# A minibinder for the mixed charged and nonpolar face of a UrcA family protein

This site on a UrcA family protein from Burkholderiales posed a problem of mixed chemistry. Exposed backbone needed hydrogen-bond partners, while lysines and arginines lay close to nonpolar side chains, so a binder had to accommodate charged and greasy surfaces together. The structures and effects described here were predicted by a structural model and, though plausible, remain unverified.

Target sequence: MTSSLPAAASCLILLGLGACASEPPAPSVGMGVMVKLAQPSVDPTAIATLVSDTTARPARYVSATSAAWHAVTVACRGPADCELALRRLREDTTHFEAVQRDERKRIVSP

Starting binder: SYYRYYFRRFYRLIRRYFERRGGEVTLFEFRRELHRYLRRNRLEGVFDLSDEQIEDLYNAFVDNDEELFDELVAQL

Folding the sequences together gives this model.
């Protein structure tokens, strides 16, 4: 109710409103991980939710597995943030029997 | 001993396969193809590869370190 200021200081108020125009967050990337569940499941939604809850980050199920491995992407912002997400997964041994970062590597030619 | 034959054949087949697909591979894709190969050759119950052993084979494969790959297979 009493929040509207005249246009004279509008730039400062806009900055005060979270600096939404001048403070861009780091871009989010989809970090590929493979998880092996302690309790086998084939429910993509449940698996994505479990990964998301453990990492406290958005997660998306990517593909079906063989032998109980699941590919999931985890949204993270920069290398340190992604490393933290991976560490949280690895520390959650109650839900994840194994966790591996799934990087696409180039095969070395002869 | 006869495990070497199957894994050397796997190495050559999967290398050709991924080279034709842009020369890149993830651990998930490697694991998937290894399991498919073992099942196709009726070897799925013959040995129990640990996740660490599979990752070691993958890294040797990606590095084109055939000697290391053969060494890792010999330890199975």
């Amino acid at each position: 109710m009493t929040s509207s200021l005249p246009a004279a200081a509008s730039c400062l108020i806009l900055l005060g409103l979270g600096a939404c125009a001048s403070e861009p967050p780091a871009p989010s990337v989809g970090m590929g991980v493979m998880v092996k569940l302690a309790q086998p499941s084939v429910d993509p939604t449940a698996i994505a939710t479990l990964v998301s809850d453990t990492t406290a980050r958005p997660a998306r199920y990517v593909s079906a597995t063989s032998a109980a491995w699941h590919a999931v992407t985890v949204a993270c912002r920069g290398p340190a943030d992604c490393e933290l997400a991976l560490r949280r997964l690895r520390e959650d041994t109650t839900h994840f029997e194994a966790v591996q970062r799934d990087e696409r590597k180039r095969i070395v030619s002869p | 001993s006869y495990y070497r034959y199957y894994f050397r054949r796997f190495y050559r087949l999967i290398r050709r396969y991924f080279e034709r697909r842009g020369g890149e591979v993830t651990l998930f894709e490697f694991r998937r193809e290894l399991h498919r190969y073992l099942r196709r050759n009726r070897l799925e119950g013959v040995f129990d590869l640990s996740d660490e052993q599979i990752e070691d084979l993958y890294n040797a494969f990606v590095d084109n370190d055939e000697e290391l790959f053969d060494e890792l297979v010999a330890q199975l």

The 76-residue binder had three helices and a short strand that paired with the backbone around target K105. Each design was made from, and compared with, the best one so far, called the parent.

## The loop before helix 3 and the short strand

The first design combined V46L and F47D, at binder loop positions with no steady hold on the target. The predicted effect on binding was neutral, and the parent was kept. Neither new side chain engaged the target either.

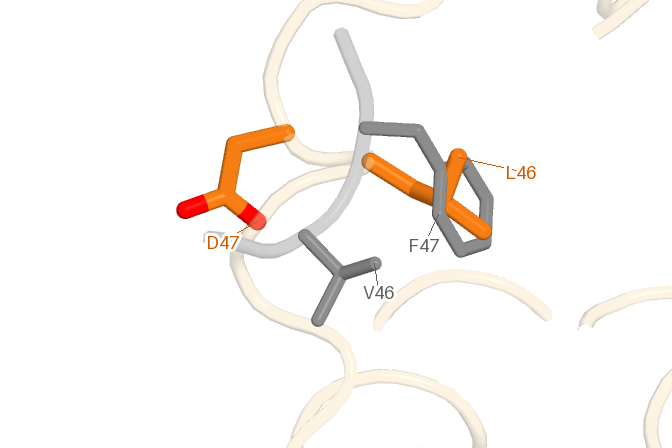
V46L and F47D, with old side chains gray and new ones orange; target residues, blue in close-ups, are too distant to appear. In every panel, a dashed line is a polar contact in that particular model; the description keeps to bonds found in a majority of the models.

E24F and E29D altered two binder glutamates: E24, on the strand, formed a salt bridge with target R106, and E29, on helix 2, formed one with target R104. Predicted affinity turned out lower, and the pair was dropped. The model could not place this binder reliably, so weaker charge pairing was only a possible explanation.

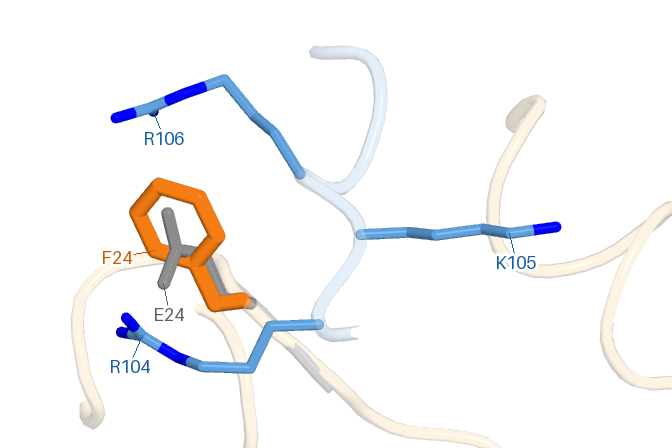
E24F with target R104, K105 and R106.

## The helices and loop around target W69 and I107

E19Q changed a helix 1 residue without lasting contacts, while D51A removed a helix 3 carboxylate that paired with target K36 and lay against target W69. The variant was predicted to outperform the parent and replaced it. Binder Q19 grazed target I107 and S109, while A51 stayed against target W69 and hydrogen-bonded through its backbone to target Q100. Removing charge beside the indole ring may have helped, though the mutations came together.

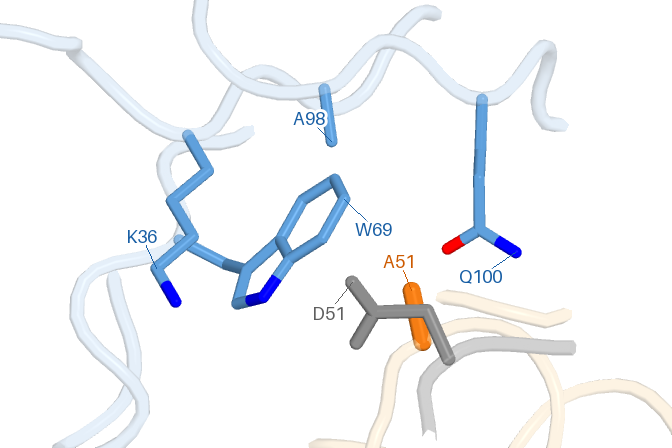
D51A with target K36, W69, A98 and Q100.

F18R replaced a helix 1 phenylalanine that only brushed target I107. Predicted affinity worsened sharply, and the mutation was discarded. No dependable binding pose emerged. So slight a contact hardly explained the loss; the phenylalanine may have supported the binder's own fold.

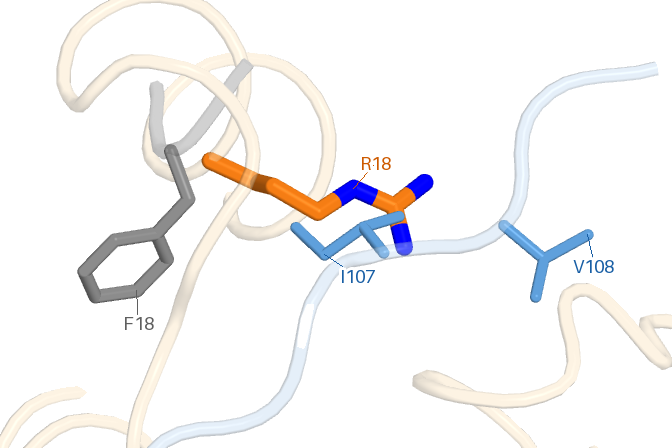
F18R, laid onto the earlier pose, with target I107 and V108.

F47D returned alone, with binder F47 still making no steady contact. As a result, predicted affinity increased, and this design became the parent. The aspartate hydrogen-bonded to target S66 and the backbone of target A67, suggesting that a short acceptor suited that loop. Its earlier neutral showing had included V46L and preceded E19Q and D51A, so context apparently mattered.

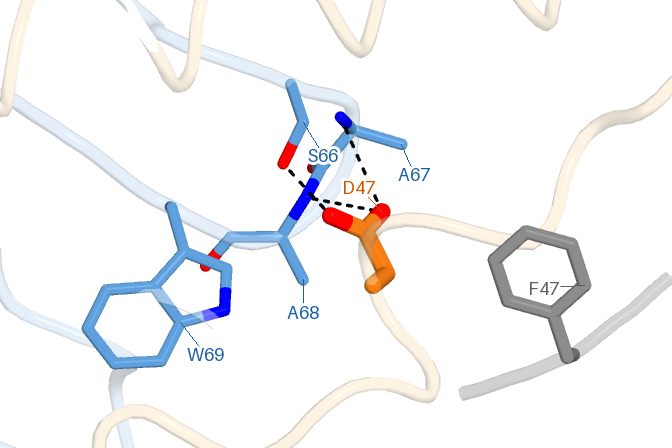
F47D with target S66, A67, A68 and W69.

## The basic stretch and the neighboring helices

E24R reversed the charge of a strand residue that now formed salt bridges with target R104 and R106. Compared with the parent, this binder showed a predicted loss of affinity and was set aside. The arginine still lay against both, but probably suffered repulsion from nearby target R104.

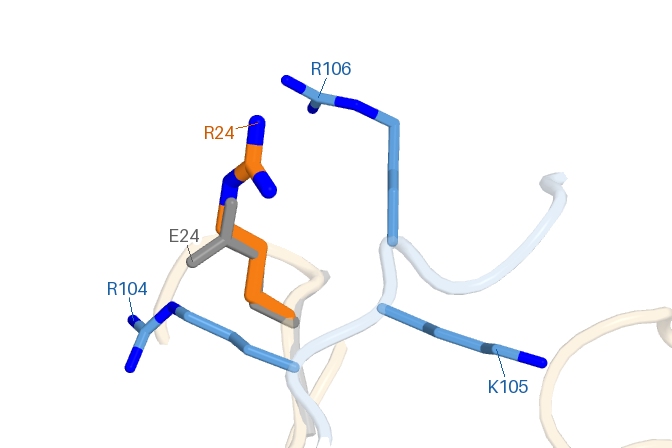
E24R with target R104, K105 and R106.

F18L, H35R and D47H came together. Binder F18 had skimmed target I107, H35 on helix 2 had rested on target S66, and D47 had bonded to target S66 and A67. The predicted effect was strongly detrimental, so the parent stayed. Binder L18 settled against target I107, but R35 and H47 found no stable partners. Losing the aspartate's hydrogen bonds likely contributed.

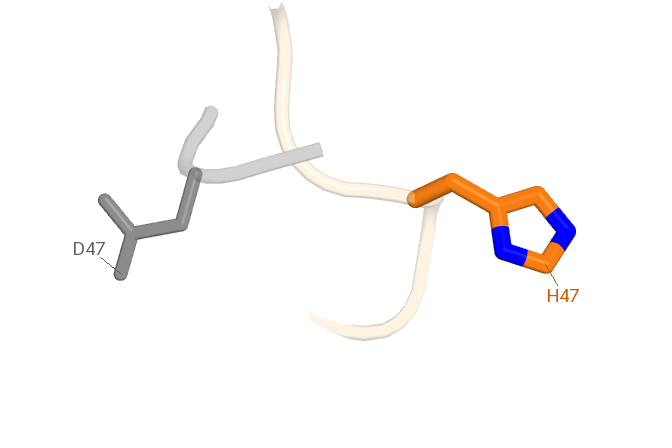
D47H, with no target residue near enough to be drawn.

The next design carried R31Q, H35A and Y58W. On helix 2, R31 had touched target T65, W69 and Q100, and H35 target S66; on helix 3, Y58 had lain along target E103 and K105. Predicted affinity came out higher, and all three were carried forward. Binder Q31 kept contact with target W69, A35 made only glancing contacts, and W58 covered target E103 and K105, hydrogen-bonding to the former. Smaller helix 2 side chains and a broader ring may have improved the fit, but their contributions were not separated.

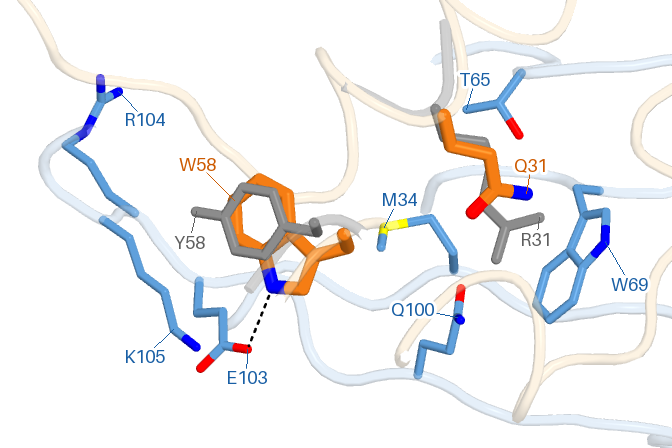
R31Q and Y58W with target T65, W69, Q100, E103 and K105.

I54Y and V62M enlarged two helix 3 residues, which had rested on target W69 and K105, respectively. The variant was predicted to perform worse than the parent and was dropped. Binder Y54 still met target W69, and M62 also reached target R106 and I107. However, binder F18 and V25 lost touch with target I107, so the added bulk may have disturbed existing packing.

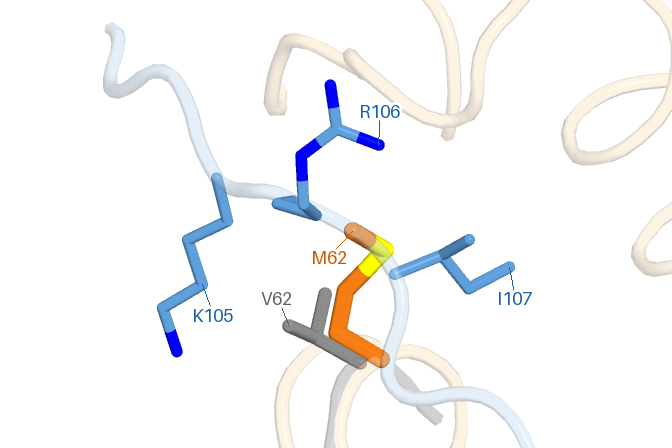
V62M with target K105, R106 and I107.

## Around target M34, K36 and W69

Q31R, D47F and W58Y restored three starting residues. Binder Q31 had touched target W69, W58 had covered target E103 and K105, and D47 had bonded to target K36 and the S66–A68 loop. Predicted affinity worsened, and the parent was retained. Binder R31 regained target T65 and Q100, but Y58 lost target E103 and F47 made no lasting contact. The missing loop hydrogen bonds were a plausible cause.

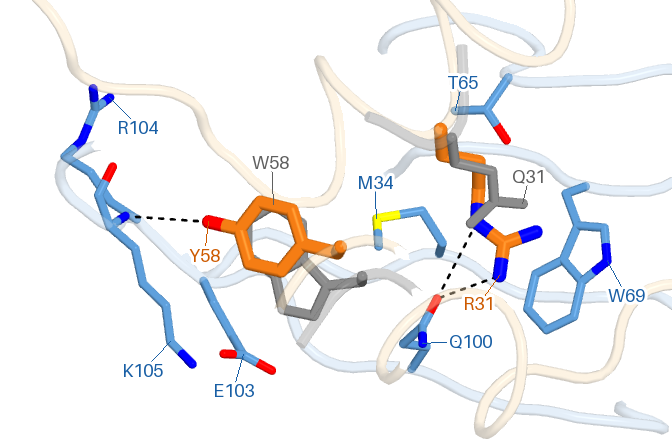
Q31R and W58Y with target T65, W69, Q100, E103 and K105.

A51D alone put aspartate back where the binder's alanine sat against target W69. Predicted affinity decreased steeply as a result, and alanine was kept. The aspartate recovered its salt bridge with target K36 and hydrogen-bonded to target W69. These bonds perhaps failed to repay the cost of stripping water from a carboxylate beside the ring.

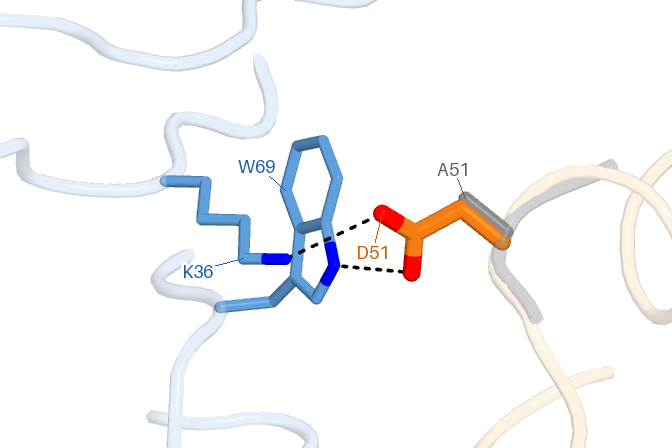
A51D with target K36 and W69.

L27S was combined with Q31R and D47F. Binder L27, at the start of helix 2, had nestled against target M34 and Q100, Q31 against target W69, and D47 against the target's S66–A68 loop. Relative to the parent, the design showed a large predicted loss of affinity and was discarded. Binder R31 reached target M34 and Q100, but F47 was again disengaged and S27 kept only backbone hydrogen bonds. Losing leucine's nonpolar packing probably compounded the damage at the loop.

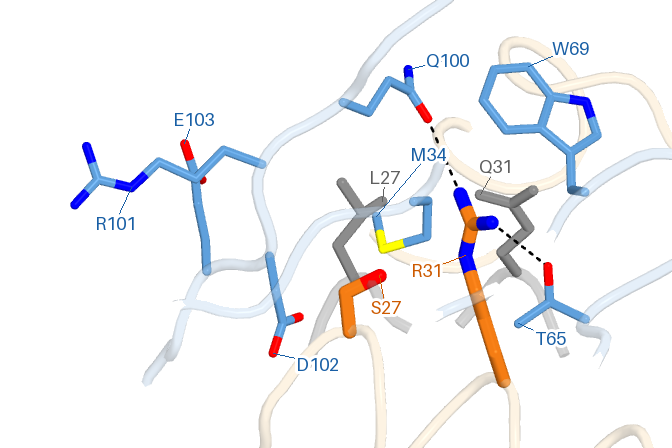
L27S and Q31R with target M34, T65, W69 and Q100.

## Along the target's E103–P110 segment

Q19R and W58Y changed binder residues that touched target I107 and target E103 and K105, respectively. The predicted effect on binding was neutral, leaving the parent in place. Binder R19 added a hydrogen bond to target S109, while Y58 bonded to the backbone of target E103 and K105. Either ring seemed workable at position 58, unless the two mutations offset each other.

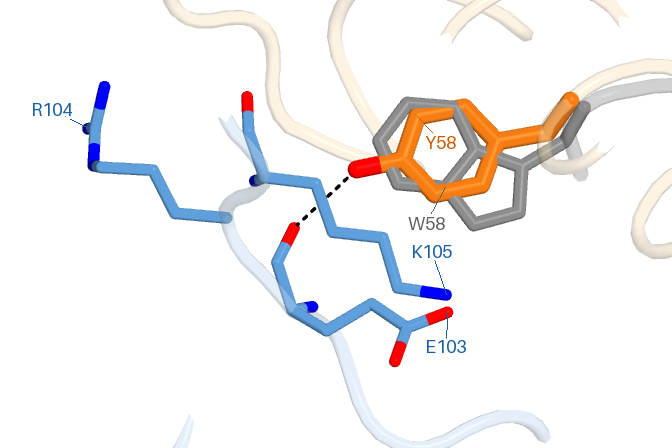
W58Y with target E103, R104 and K105.

E24M, D63I and N64T followed. Binder E24 had paired with target R104 and R106, while D63, on helix 3, brushed target V108 and N64, just beyond it, rested there. Predicted affinity turned out essentially unchanged, and none was adopted. Binder M24 lay along target R104–R106, I63 remained marginal, and T64 bonded to the backbone of target V108 and touched target P110. The new contacts may have compensated for the lost salt bridges.

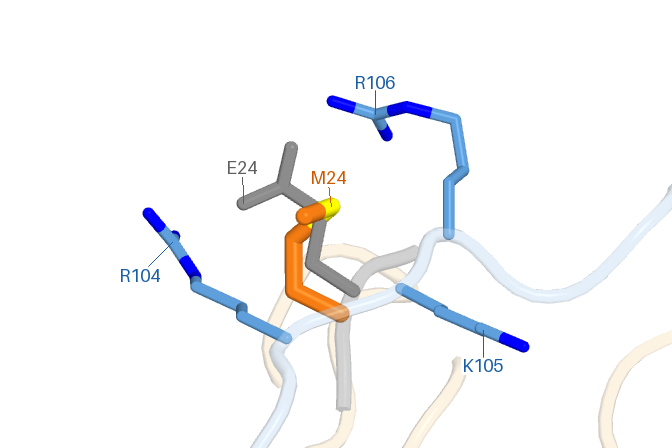
E24M with target R104, K105 and R106.

## The strand's flanks and the face of helix 2

R15L removed a helix 1 hydrogen bond to the backbone of target V108, and L27Y replaced the leucine on target M34 and Q100. The variant was predicted to perform better than the parent and took its place. Binder L15 leaned on target I107, Y27 kept the leucine's partners, and F28 gained contact with target S63. Better nonpolar coverage was a likely reason, though neither mutation was tested alone.

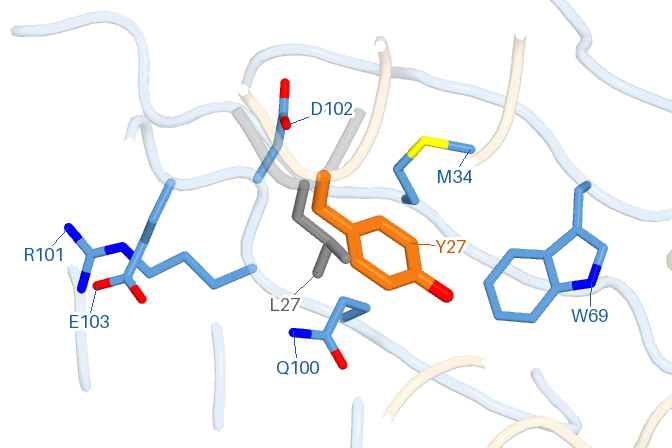
L27Y with target M34, W69, Q100, D102 and E103.

T26Y enlarged a strand residue lying against target E103 and R104. Predicted affinity was maintained, and the parent stayed. The tyrosine touched target D102 and R104, apparently trading one contact for a comparable one.

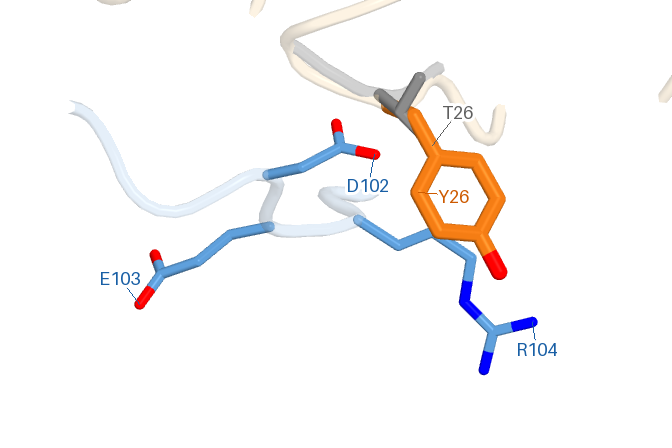
T26Y with target D102, E103 and R104.

Q31Y, L49A and A51E were made together. Binder Q31 had touched target M34 and W69 and hydrogen-bonded to target T65; loop residue L49 had grazed target K36, and A51 had sat on target W69. Predicted affinity fell greatly, and the design was dropped. Binder Y31 kept only target M34, A49 lost contact, and E51 lay against target W69. An acid there echoed A51D, although the other mutations could also have contributed.

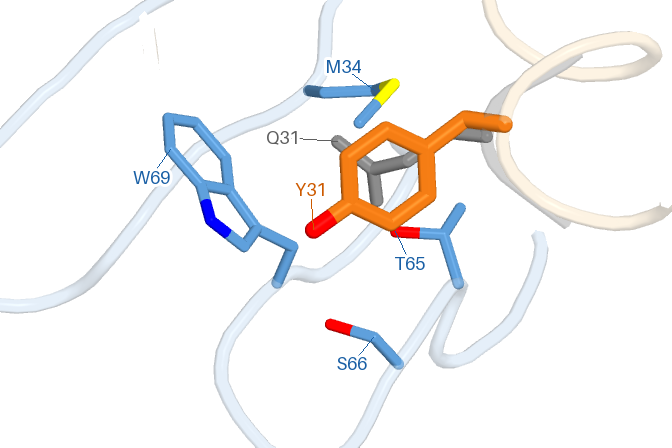
Q31Y with target M34, T65, S66 and W69.

## What the predictions favor

The best design carried R15L, E19Q, L27Y, R31Q, H35A, F47D, D51A and Y58W. It was predicted to bind far better than the starting binder, with a confidently modelled interface.

Final binder: SYYRYYFRRFYRLILRYFQRRGGEVTYFEFQRELARYLRRNRLEGVDDLSAEQIEDLWNAFVDNDEELFDELVAQL

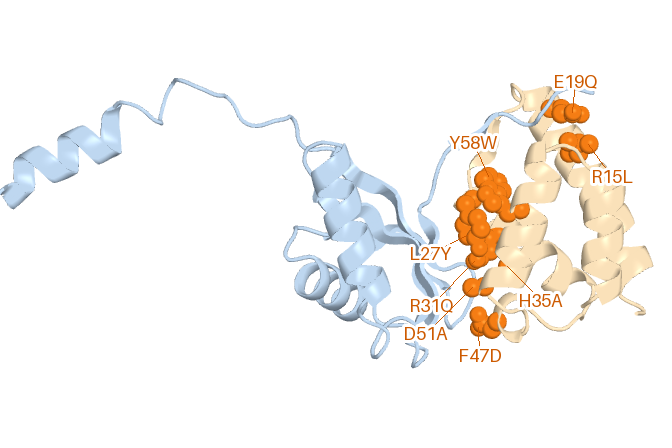
The final complex, with the target pale blue, the binder pale orange and mutated side chains as orange spheres.

The predictions favored a binder whose residues 22–28 and 62 formed backbone hydrogen bonds along target D102–V108. Nonpolar side chains surrounded this pairing: binder L15, V25 and F61 on target I107, Y27 and F28 on target M34, and an aromatic at 58 on target K105. Binder position 47 was best served by aspartate, bonding to the target's S66–A68 loop, while small, uncharged A51, with I54 and Q31, suited target W69. Position 24 accepted glutamate or, alongside other mutations, methionine.

The predictions argued against arginine at binder position 18 or 24 and against an acid at 51, even one that formed a salt bridge. More tentatively, since the mutations were grouped, they disfavored serine at 27, tyrosine at 31, and extra bulk at 54 and 62.